The target is a Zn-dependent hydroxyacylglutathione hydrolase from Paenibacillus, possibly a single domain of it.

Target sequence: MTAREMHAQEVAMKAIDREELFILDVRNPSDFEEWKIEGRNFQLLNIPYFDLIDGVEEILDQIPSELEVLVVCAKEGSSIMVADMLAEQGRSVAYLKGGMKAGANILYR

Starting nanobody, numbered sequentially along the chain: EVQLVESGGGLVQTGGSLRLSCTASGSTSGIIVTGWYRQVPGTQYELVAGIHSNGTPFYEDSVKGRFTISRDNAKNTLYLQMNSLKPEDTGMYYCAGYFRGRTRFSWGQGTQVTVSS

Predicted complex (target, then binder):
């Protein structure tokens, strides 16, 4: 069970098409409050990855089983680790290629 | 529980190389995802390189082309070959992994890498 790679262009199209998506943003709360990925039918949850570095079991009840979960970080590395842990726990999971930093030109509005 | 032990750190000149090793011990049915993190004191941990559950390696942009991650499953050992080292690579390097049948990440105690000018 391996998380798939999602590119910023796909996220933007999902927002335009009003698709459902659950975004787990693992950046620090200050970065999340400054700006975040948004979409009409997107659900967002911010949990700093330092709170998840020991595992994701404690937060699984906050992660839906019926929606694709997109894990995002400033870059992509820690989001890959968290996404693979969630995929092992049975979630349909992707990580954002290049993270929020690489996607800002497309997603920041 | 799974225990991770790092080795191979040290002091090296700019442009030099080091090879870090991380050996897992304890009861495990397999590796889900593993990686190397580093920390300069006063900063957040930075993921340097990892191996996906499907075996595909991934790297932070700052180390691509210089560092190579690999895994020897028979020895339960993760390696990080670090070439063309720079002073900004200085930090404490930690091995971390998520193993099948466990609910928590396992962390090593770290090995110091110091790159002098």
């Amino acid at each position: 069970m391996t998380a798939r790679e999602m590119h910023a262009q796909e996220v933007a199209m999902k927002a335009i098409d009003r698709e459902e998506l659950f975004i787990l943003d693992v950046r620090n709360p200050s970065d999340f409050e400054e700006w975040k990925i948004e979409g009409r039918n997107f659900q967002l949850l911010n949990i700093p990855y330092f709170d998840l570095i020991d595992g994701v079991e404690e937060i699984l009840d906050q992660i839906p089983s019926e929606l694709e979960v997109l894990v995002v970080c400033a870059k992509e590395g820690s989001s890959i680790m968290v996404a693979d842990m969630l995929a092992e726990q049975g979630r349909s999971v992707a990580y954002l290629k290049g993270g929020m930093k690489a996607g800002a030109n497309i997603l920041y509005r | 529980e799974v225990q991770l032990v790092e080795s191979g750190g040290g002091l090296v000149q700019t442009g030099g190389s080091l090879r870090l090793s991380c050996t897992a011990s304890g009861s495990t049915s397999g590796i889900i995802v593993t990686g190397w993190y580093r920390q300069v004191p006063g900063t957040q941990y930075e993921l340097v390189a990892g191996i996906h559950s499907n075996g595909t390696p991934f790297y932070e942009d700052s180390v691509k082309g210089r560092f190579t991650i690999s895994r020897d499953n028979a020895k339960n050992t993760l390696y990080l070959q670090m070439n063309s080292l720079k002073p900004e690579d200085t930090g404490m390097y930690y091995c971390a992994g998520y193993f099948r049948g466990r609910t928590r990440f396992s962390w090593g105690q770290g090995t110091q890498v110091t790159v002098s000018s």

All structures and binding effects described here were computed, not measured.

The first mutant combined I32L in CDR1 with F58R in CDR2. Ile32 had rested against the target's Glu88, and Phe58 had covered a helical patch formed by Gly77, Ile80 and Met81. The pair was predicted to be highly damaging, leaving no reliable binding pose. A charged arginine probably suited that nonpolar patch poorly, though the leucine may also have contributed.

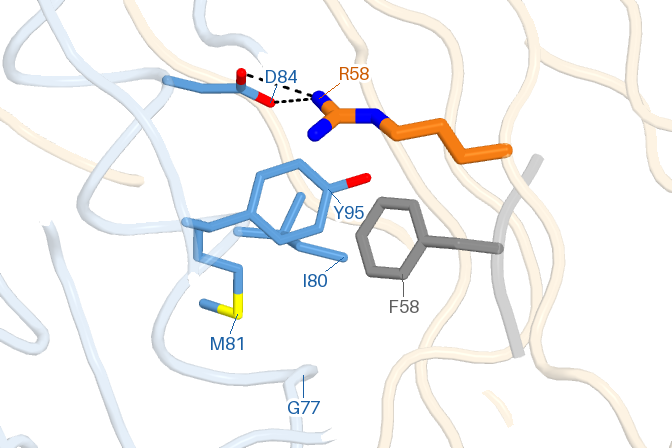
F58R near the target's Gly77, Ile80 and Met81, with the old side chain in gray, the new one in orange and target residues in blue. Dashes in these pictures mark polar contacts in a single prediction; some don't hold up in repeat predictions, and the text doesn't count them.

F105V shrank a CDR3 residue that touched the target's Ile53, Asp54, Met81 and Met85 and shared a backbone hydrogen bond with Asp54. Computed binding went up sharply, and this became the working design. Val105 retained only the Asp54 packing and backbone bond. Elsewhere, the binder's Ile32 and Ser53 made new contacts with Asp84 and its Tyr37 reached Ile53, while its Leu47 lost Met81. Removing the bulky ring may have let the nanobody settle more comfortably.

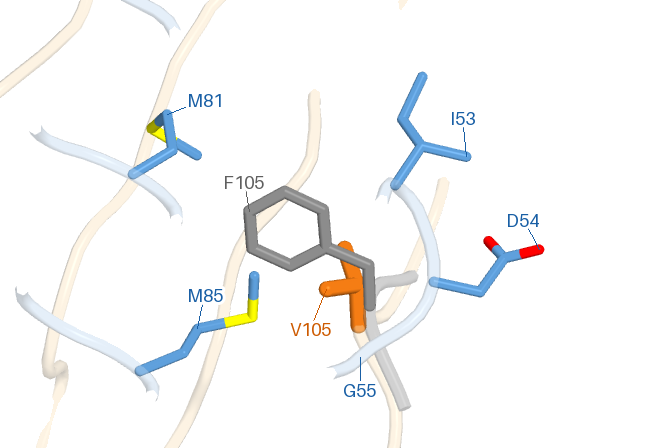
F105V beside the target's Ile53, Asp54, Met81 and Met85.

Next came Y98W. Tyr98, in CDR3, lay against the target's Met85 and Glu88 and hydrogen-bonded to Gln89. The substitution was predicted to be strongly deleterious, and the complex could not be modelled with confidence. Tryptophan is wider and lacks the hydroxyl, so it probably could not reproduce that fit.

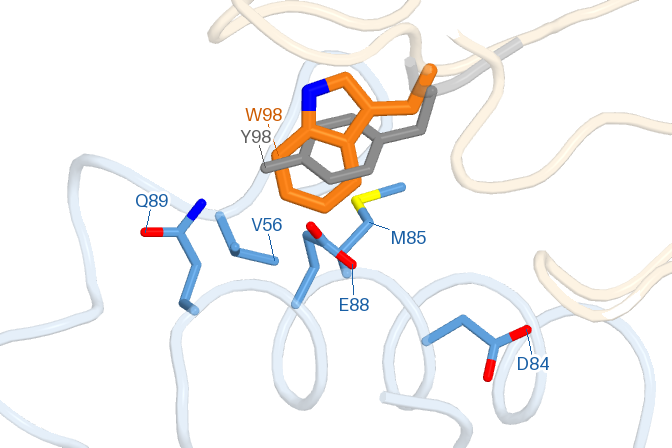
Y98W with the target's Met85, Glu88 and Gln89.

Y98N put a small polar side chain at the same site, in place of the ring that met the target's Met85, Glu88 and Gln89. Computed binding fell steeply, again without a trustworthy pose. Asparagine can form hydrogen bonds, but it likely lacked the reach and broad packing surface of tyrosine.

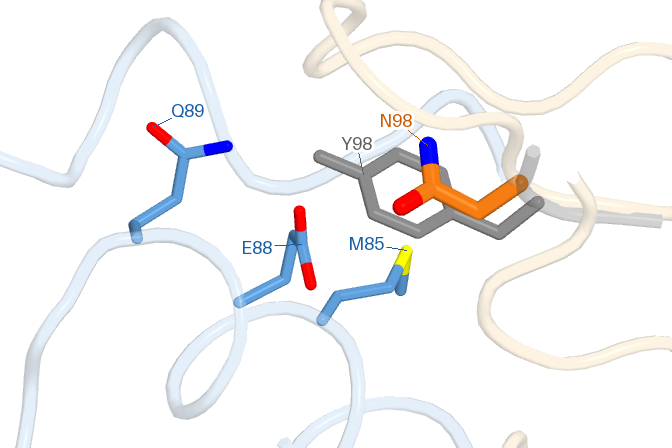
Y98N near the target's Met85, Glu88 and Gln89.

I32V trimmed one carbon from the CDR1 residue that now leaned on the target's Asp84 and Glu88. This was predicted to be beneficial and joined F105V in the working design. Val32 touched the same residues, so the contacts offered no clear explanation, although a more compact side chain may have sat more easily against the helix.

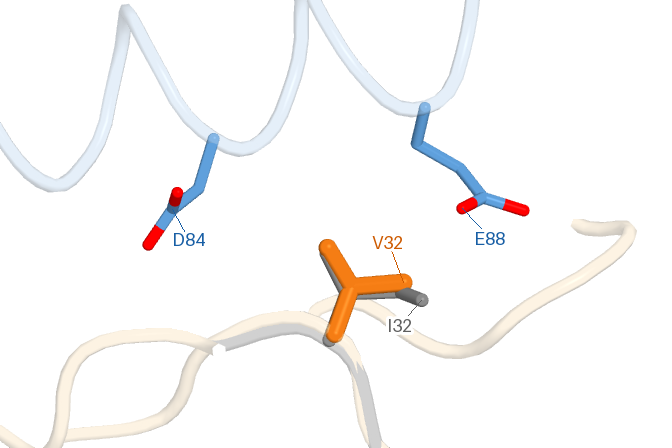
I32V against the target's Asp84 and Glu88.

The next mutant carried N54G and F58W, both in CDR2. Asn54 only grazed the target's Thr2, whereas Phe58 sat on Gly77, Ile80 and Met81. Together the substitutions were predicted to be harmful. Gly54 still brushed Thr2, and Trp58 gained packing and a hydrogen bond with Glu76 but lost Met81. That may have been a poor trade, though extra loop flexibility from the glycine could also have mattered.

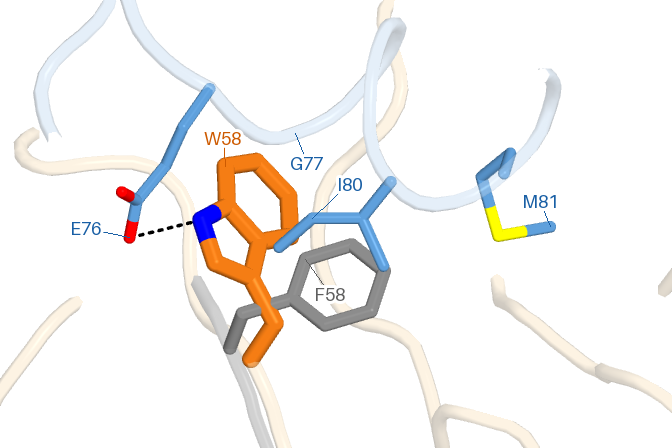
F58W among the target's Glu76, Gly77, Ile80 and Met81.

V32R placed a positive charge where the binder's valine met the target's acidic Asp84 and Glu88. Computed binding dropped a long way. Arg32 formed a salt bridge with Glu88 but gave up Asp84, while the binder's Tyr37 lost Ile53 and its Arg100 stopped packing against Glu88. The long side chain apparently disturbed more than its charge could repay.

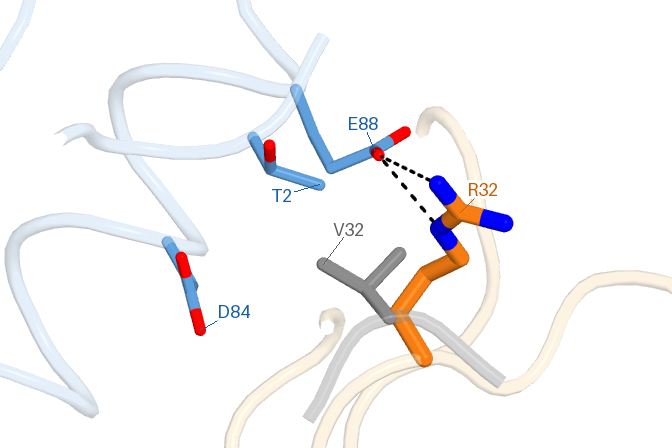
V32R with the target's Thr2, Asp84 and Glu88.

S53P in CDR2 was paired with T103I in CDR3. Ser53 hydrogen-bonded to the target's Thr2 and Asp84, engaging the latter through its backbone too, and Thr103 packed against and hydrogen-bonded to Glu57. The combination was predicted to be very damaging, and no credible pose emerged. Proline has neither a hydroxyl nor a backbone NH, and isoleucine also lacks a hydroxyl, so either could have been responsible.

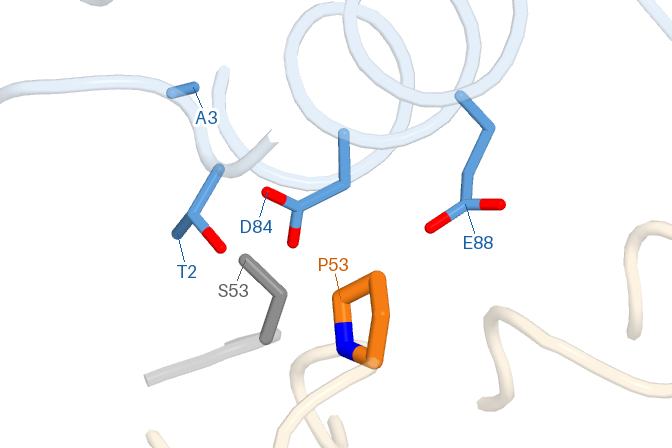
S53P near the target's Thr2, Ala3 and Asp84.

R102H altered a CDR3 residue that made only glancing contact with the target's Gln89. It was predicted to be neutral and was not carried forward. His102 was just as peripheral, suggesting that the arginine had contributed little.

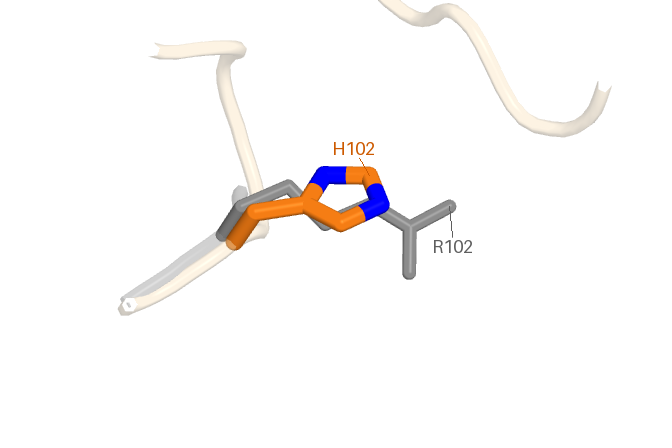
R102H, with no target residue close enough to be drawn.

Another mutant joined Y98W to R102K, replacing the tyrosine that engaged the target's Met85, Glu88 and Gln89 and the arginine that skimmed Gln89. Computed binding went down markedly. Trp98 touched Val56, Met85 and Gln89 but lost the Glu88 packing and the Gln89 hydrogen bond. Lys102 had no stable partner, and the binder's Ser53 lost its bonds to Asp84. Given the earlier result for Y98W alone, tryptophan was the likelier cause.

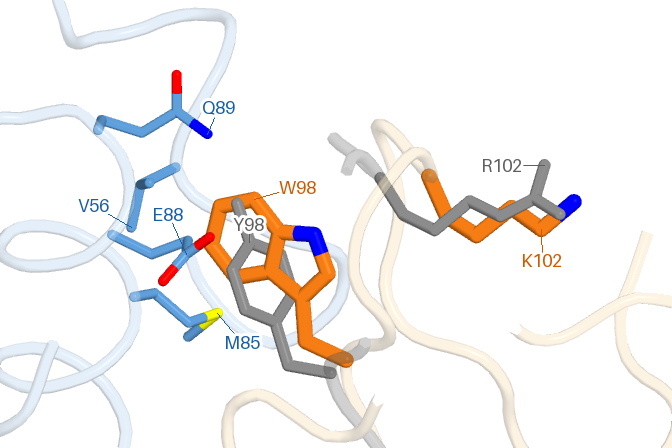
Y98W and R102K, shown with the target's Val56, Met85, Glu88 and Gln89.

Y98V and T103V were then tried together, exchanging the CDR3 residues that hydrogen-bonded to the target's Gln89 and Glu57, respectively. The prediction was severely deleterious, with no dependable pose. Valine mimics threonine's shape without its hydroxyl and is far shorter than tyrosine, so both sites plausibly suffered.

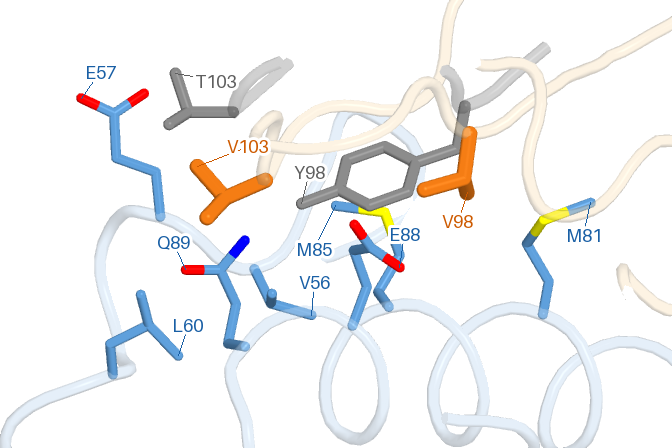
T103V and Y98V near the target's Glu57, Met85, Glu88 and Gln89.

R100P removed a CDR3 arginine that packed against the target's Glu88 and formed a salt bridge with it. The substitution was predicted to be tolerated, with no real gain, and the working design stayed as it was. Pro100 hardly reached Glu88. The salt bridge may have been worth little, as is common where water competes for the charges.

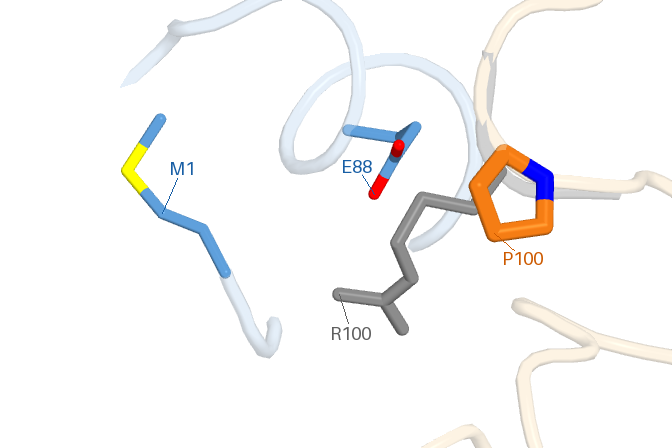
R100P with the target's Met1 and Glu88.

R100I swapped the same partner of the target's Glu88 for a branched hydrophobic residue. Computed binding was essentially unchanged, and arginine was retained. Ile100 also merely brushed Glu88, further suggesting that the salt bridge was dispensable.

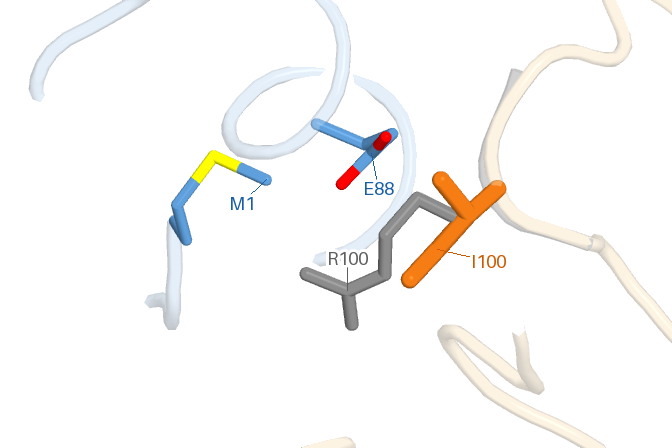
R100I with the target's Met1 and Glu88.

Y98V returned alongside G101K in CDR3. Tyr98 had spanned the target's Met85, Glu88 and Gln89, while Gly101 scarcely touched Glu88. This mutant was predicted to be very harmful and could not be placed reliably on the target. Losing the tyrosine may have been enough, but the lysine's effect could not be separated from it.

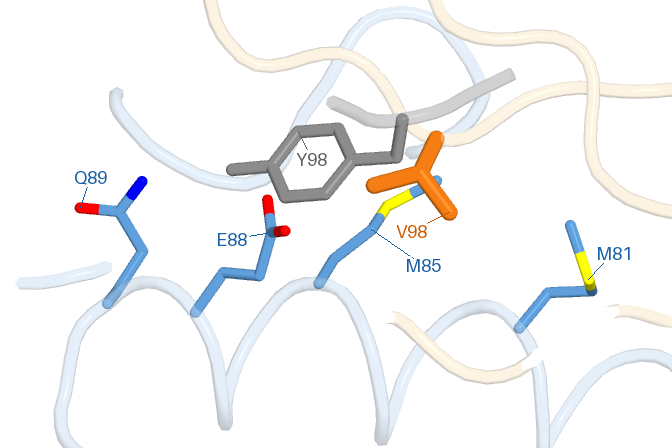
Y98V near the target's Met81, Met85, Glu88 and Gln89.

G101S, on its own, added a small side chain to the glycine at the fringe of the target's Glu88. Computed binding plunged, and the pose became uncertain. So faint a contact could not explain this. Glycine permits backbone angles that other residues resist, and CDR3 may have needed them to hold its shape.

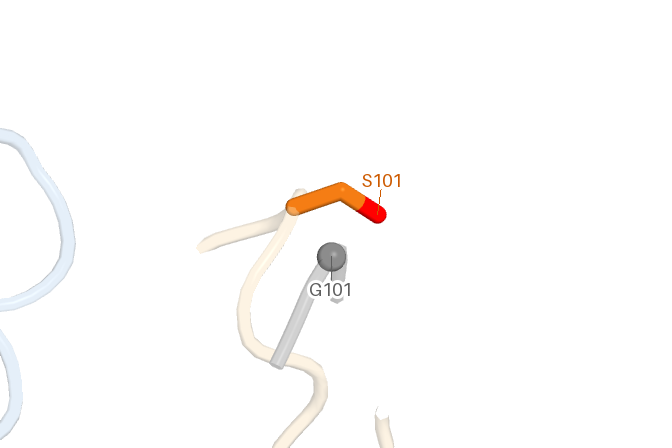
G101S, with no target residue within drawing range.

T34S in CDR1 came with H52R in CDR2. Thr34 lightly touched the target's Met81, and His52 packed against Ile80 and Tyr95 and hydrogen-bonded to Asp84. The pair was predicted to be advantageous, and both entered the working design. Ser34 stayed marginal, while Arg52 kept Ile80, left Tyr95, formed a salt bridge with Asp84 and hydrogen-bonded to the backbone of Ala3. Meanwhile, the binder's Ser53 lost its bonds to Asp84, and its Glu60 lost a salt bridge with Lys75. Arginine's reach and charge offered a plausible explanation, but neither substitution was tested alone.

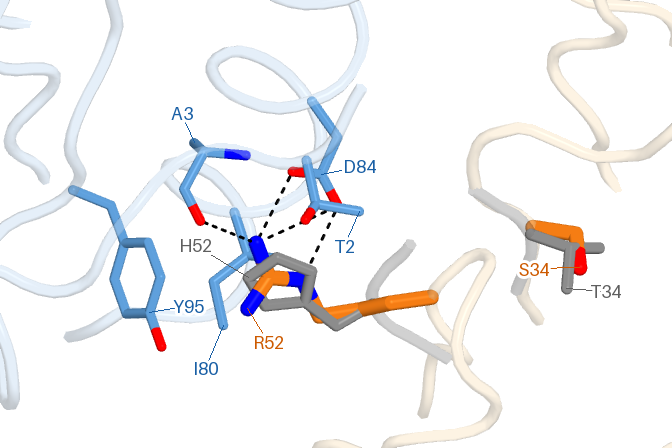
H52R and T34S, shown with the target's Ala3, Ile80, Asp84 and Tyr95.

F58Y added a hydroxyl to the CDR2 ring lying on the target's Gly77, Ile80 and Met81. Computed binding went down. Tyr58 lost Met81, just as Trp58 had. The binder's Tyr37 shifted from Ile53 to Met81, its Val105 picked up Ile53, and its Glu60 regained Lys75, but these changes did not compensate. The patch seemed to prefer a plain nonpolar ring.

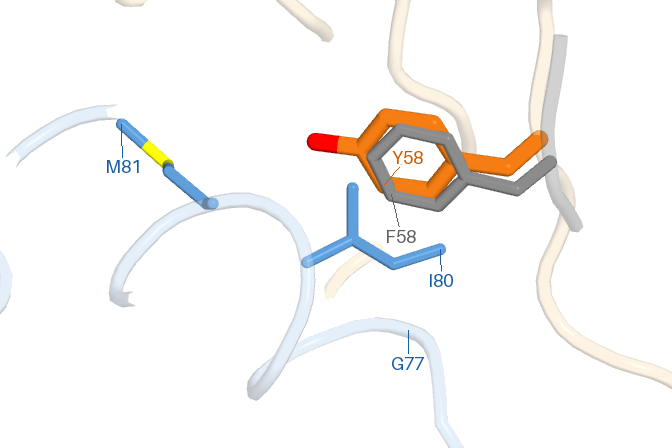
F58Y over the target's Gly77, Ile80 and Met81.

R102I put a hydrophobic residue in place of the CDR3 arginine at the edge of the target's Gln89. It was predicted to be harmless but no improvement, and was not adopted. Ile102 made no lasting contact with the target, consistent with a position outside the main interface.

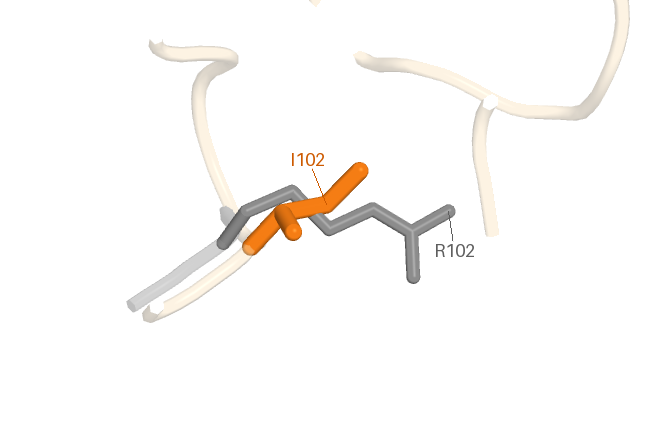
R102I, with no target residue near enough to be shown.

The best design overall carried I32V, T34S, H52R and F105V. Its interface was modelled with confidence, and its predicted binding was far better than that of the starting nanobody.

Final sequence: EVQLVESGGGLVQTGGSLRLSCTASGSTSGIVVSGWYRQVPGTQYELVAGIRSNGTPFYEDSVKGRFTISRDNAKNTLYLQMNSLKPEDTGMYYCAGYFRGRTRVSWGQGTQVTVSS

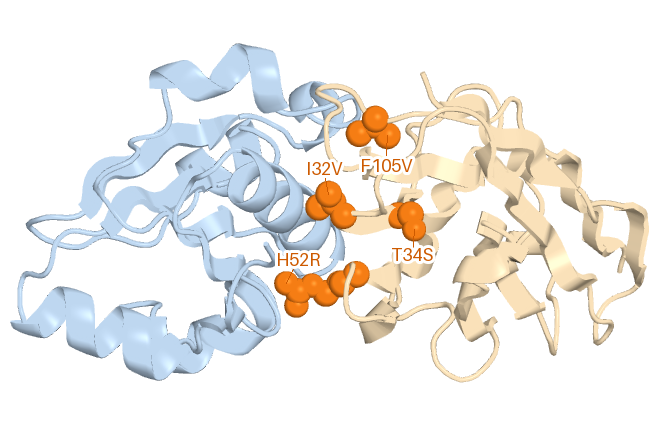
The final complex, with the target in pale blue, the binder in pale orange and the side chains that differ from the start as orange spheres.

The predictions favored a binder fitted closely to the target's helical surface from Gly77 to Gln89. That meant phenylalanine at binder position 58 to cover Gly77, Ile80 and Met81, and tyrosine at 98 to pack against Met85 and Glu88 while hydrogen-bonding to Gln89. Compact valines were preferred at 32, beside Asp84 and Glu88, and at 105, where the backbone paired with Asp54. Arginine at 52, introduced with Ser34, supplied a charged partner for Asp84. The binder's framework residues Tyr37, Gln44, Tyr45 and Trp107 covered the target's Tyr49, Phe50 and Ile53, though they were never varied.

The predictions also favored keeping the binder's Gly101 and, less certainly, Thr103 opposite the target's Glu57, while positions 100 and 102 accepted quite different side chains. They argued against replacing Tyr98, putting larger or more polar residues at 58, or crowding position 32 with arginine, even for the sake of a new salt bridge.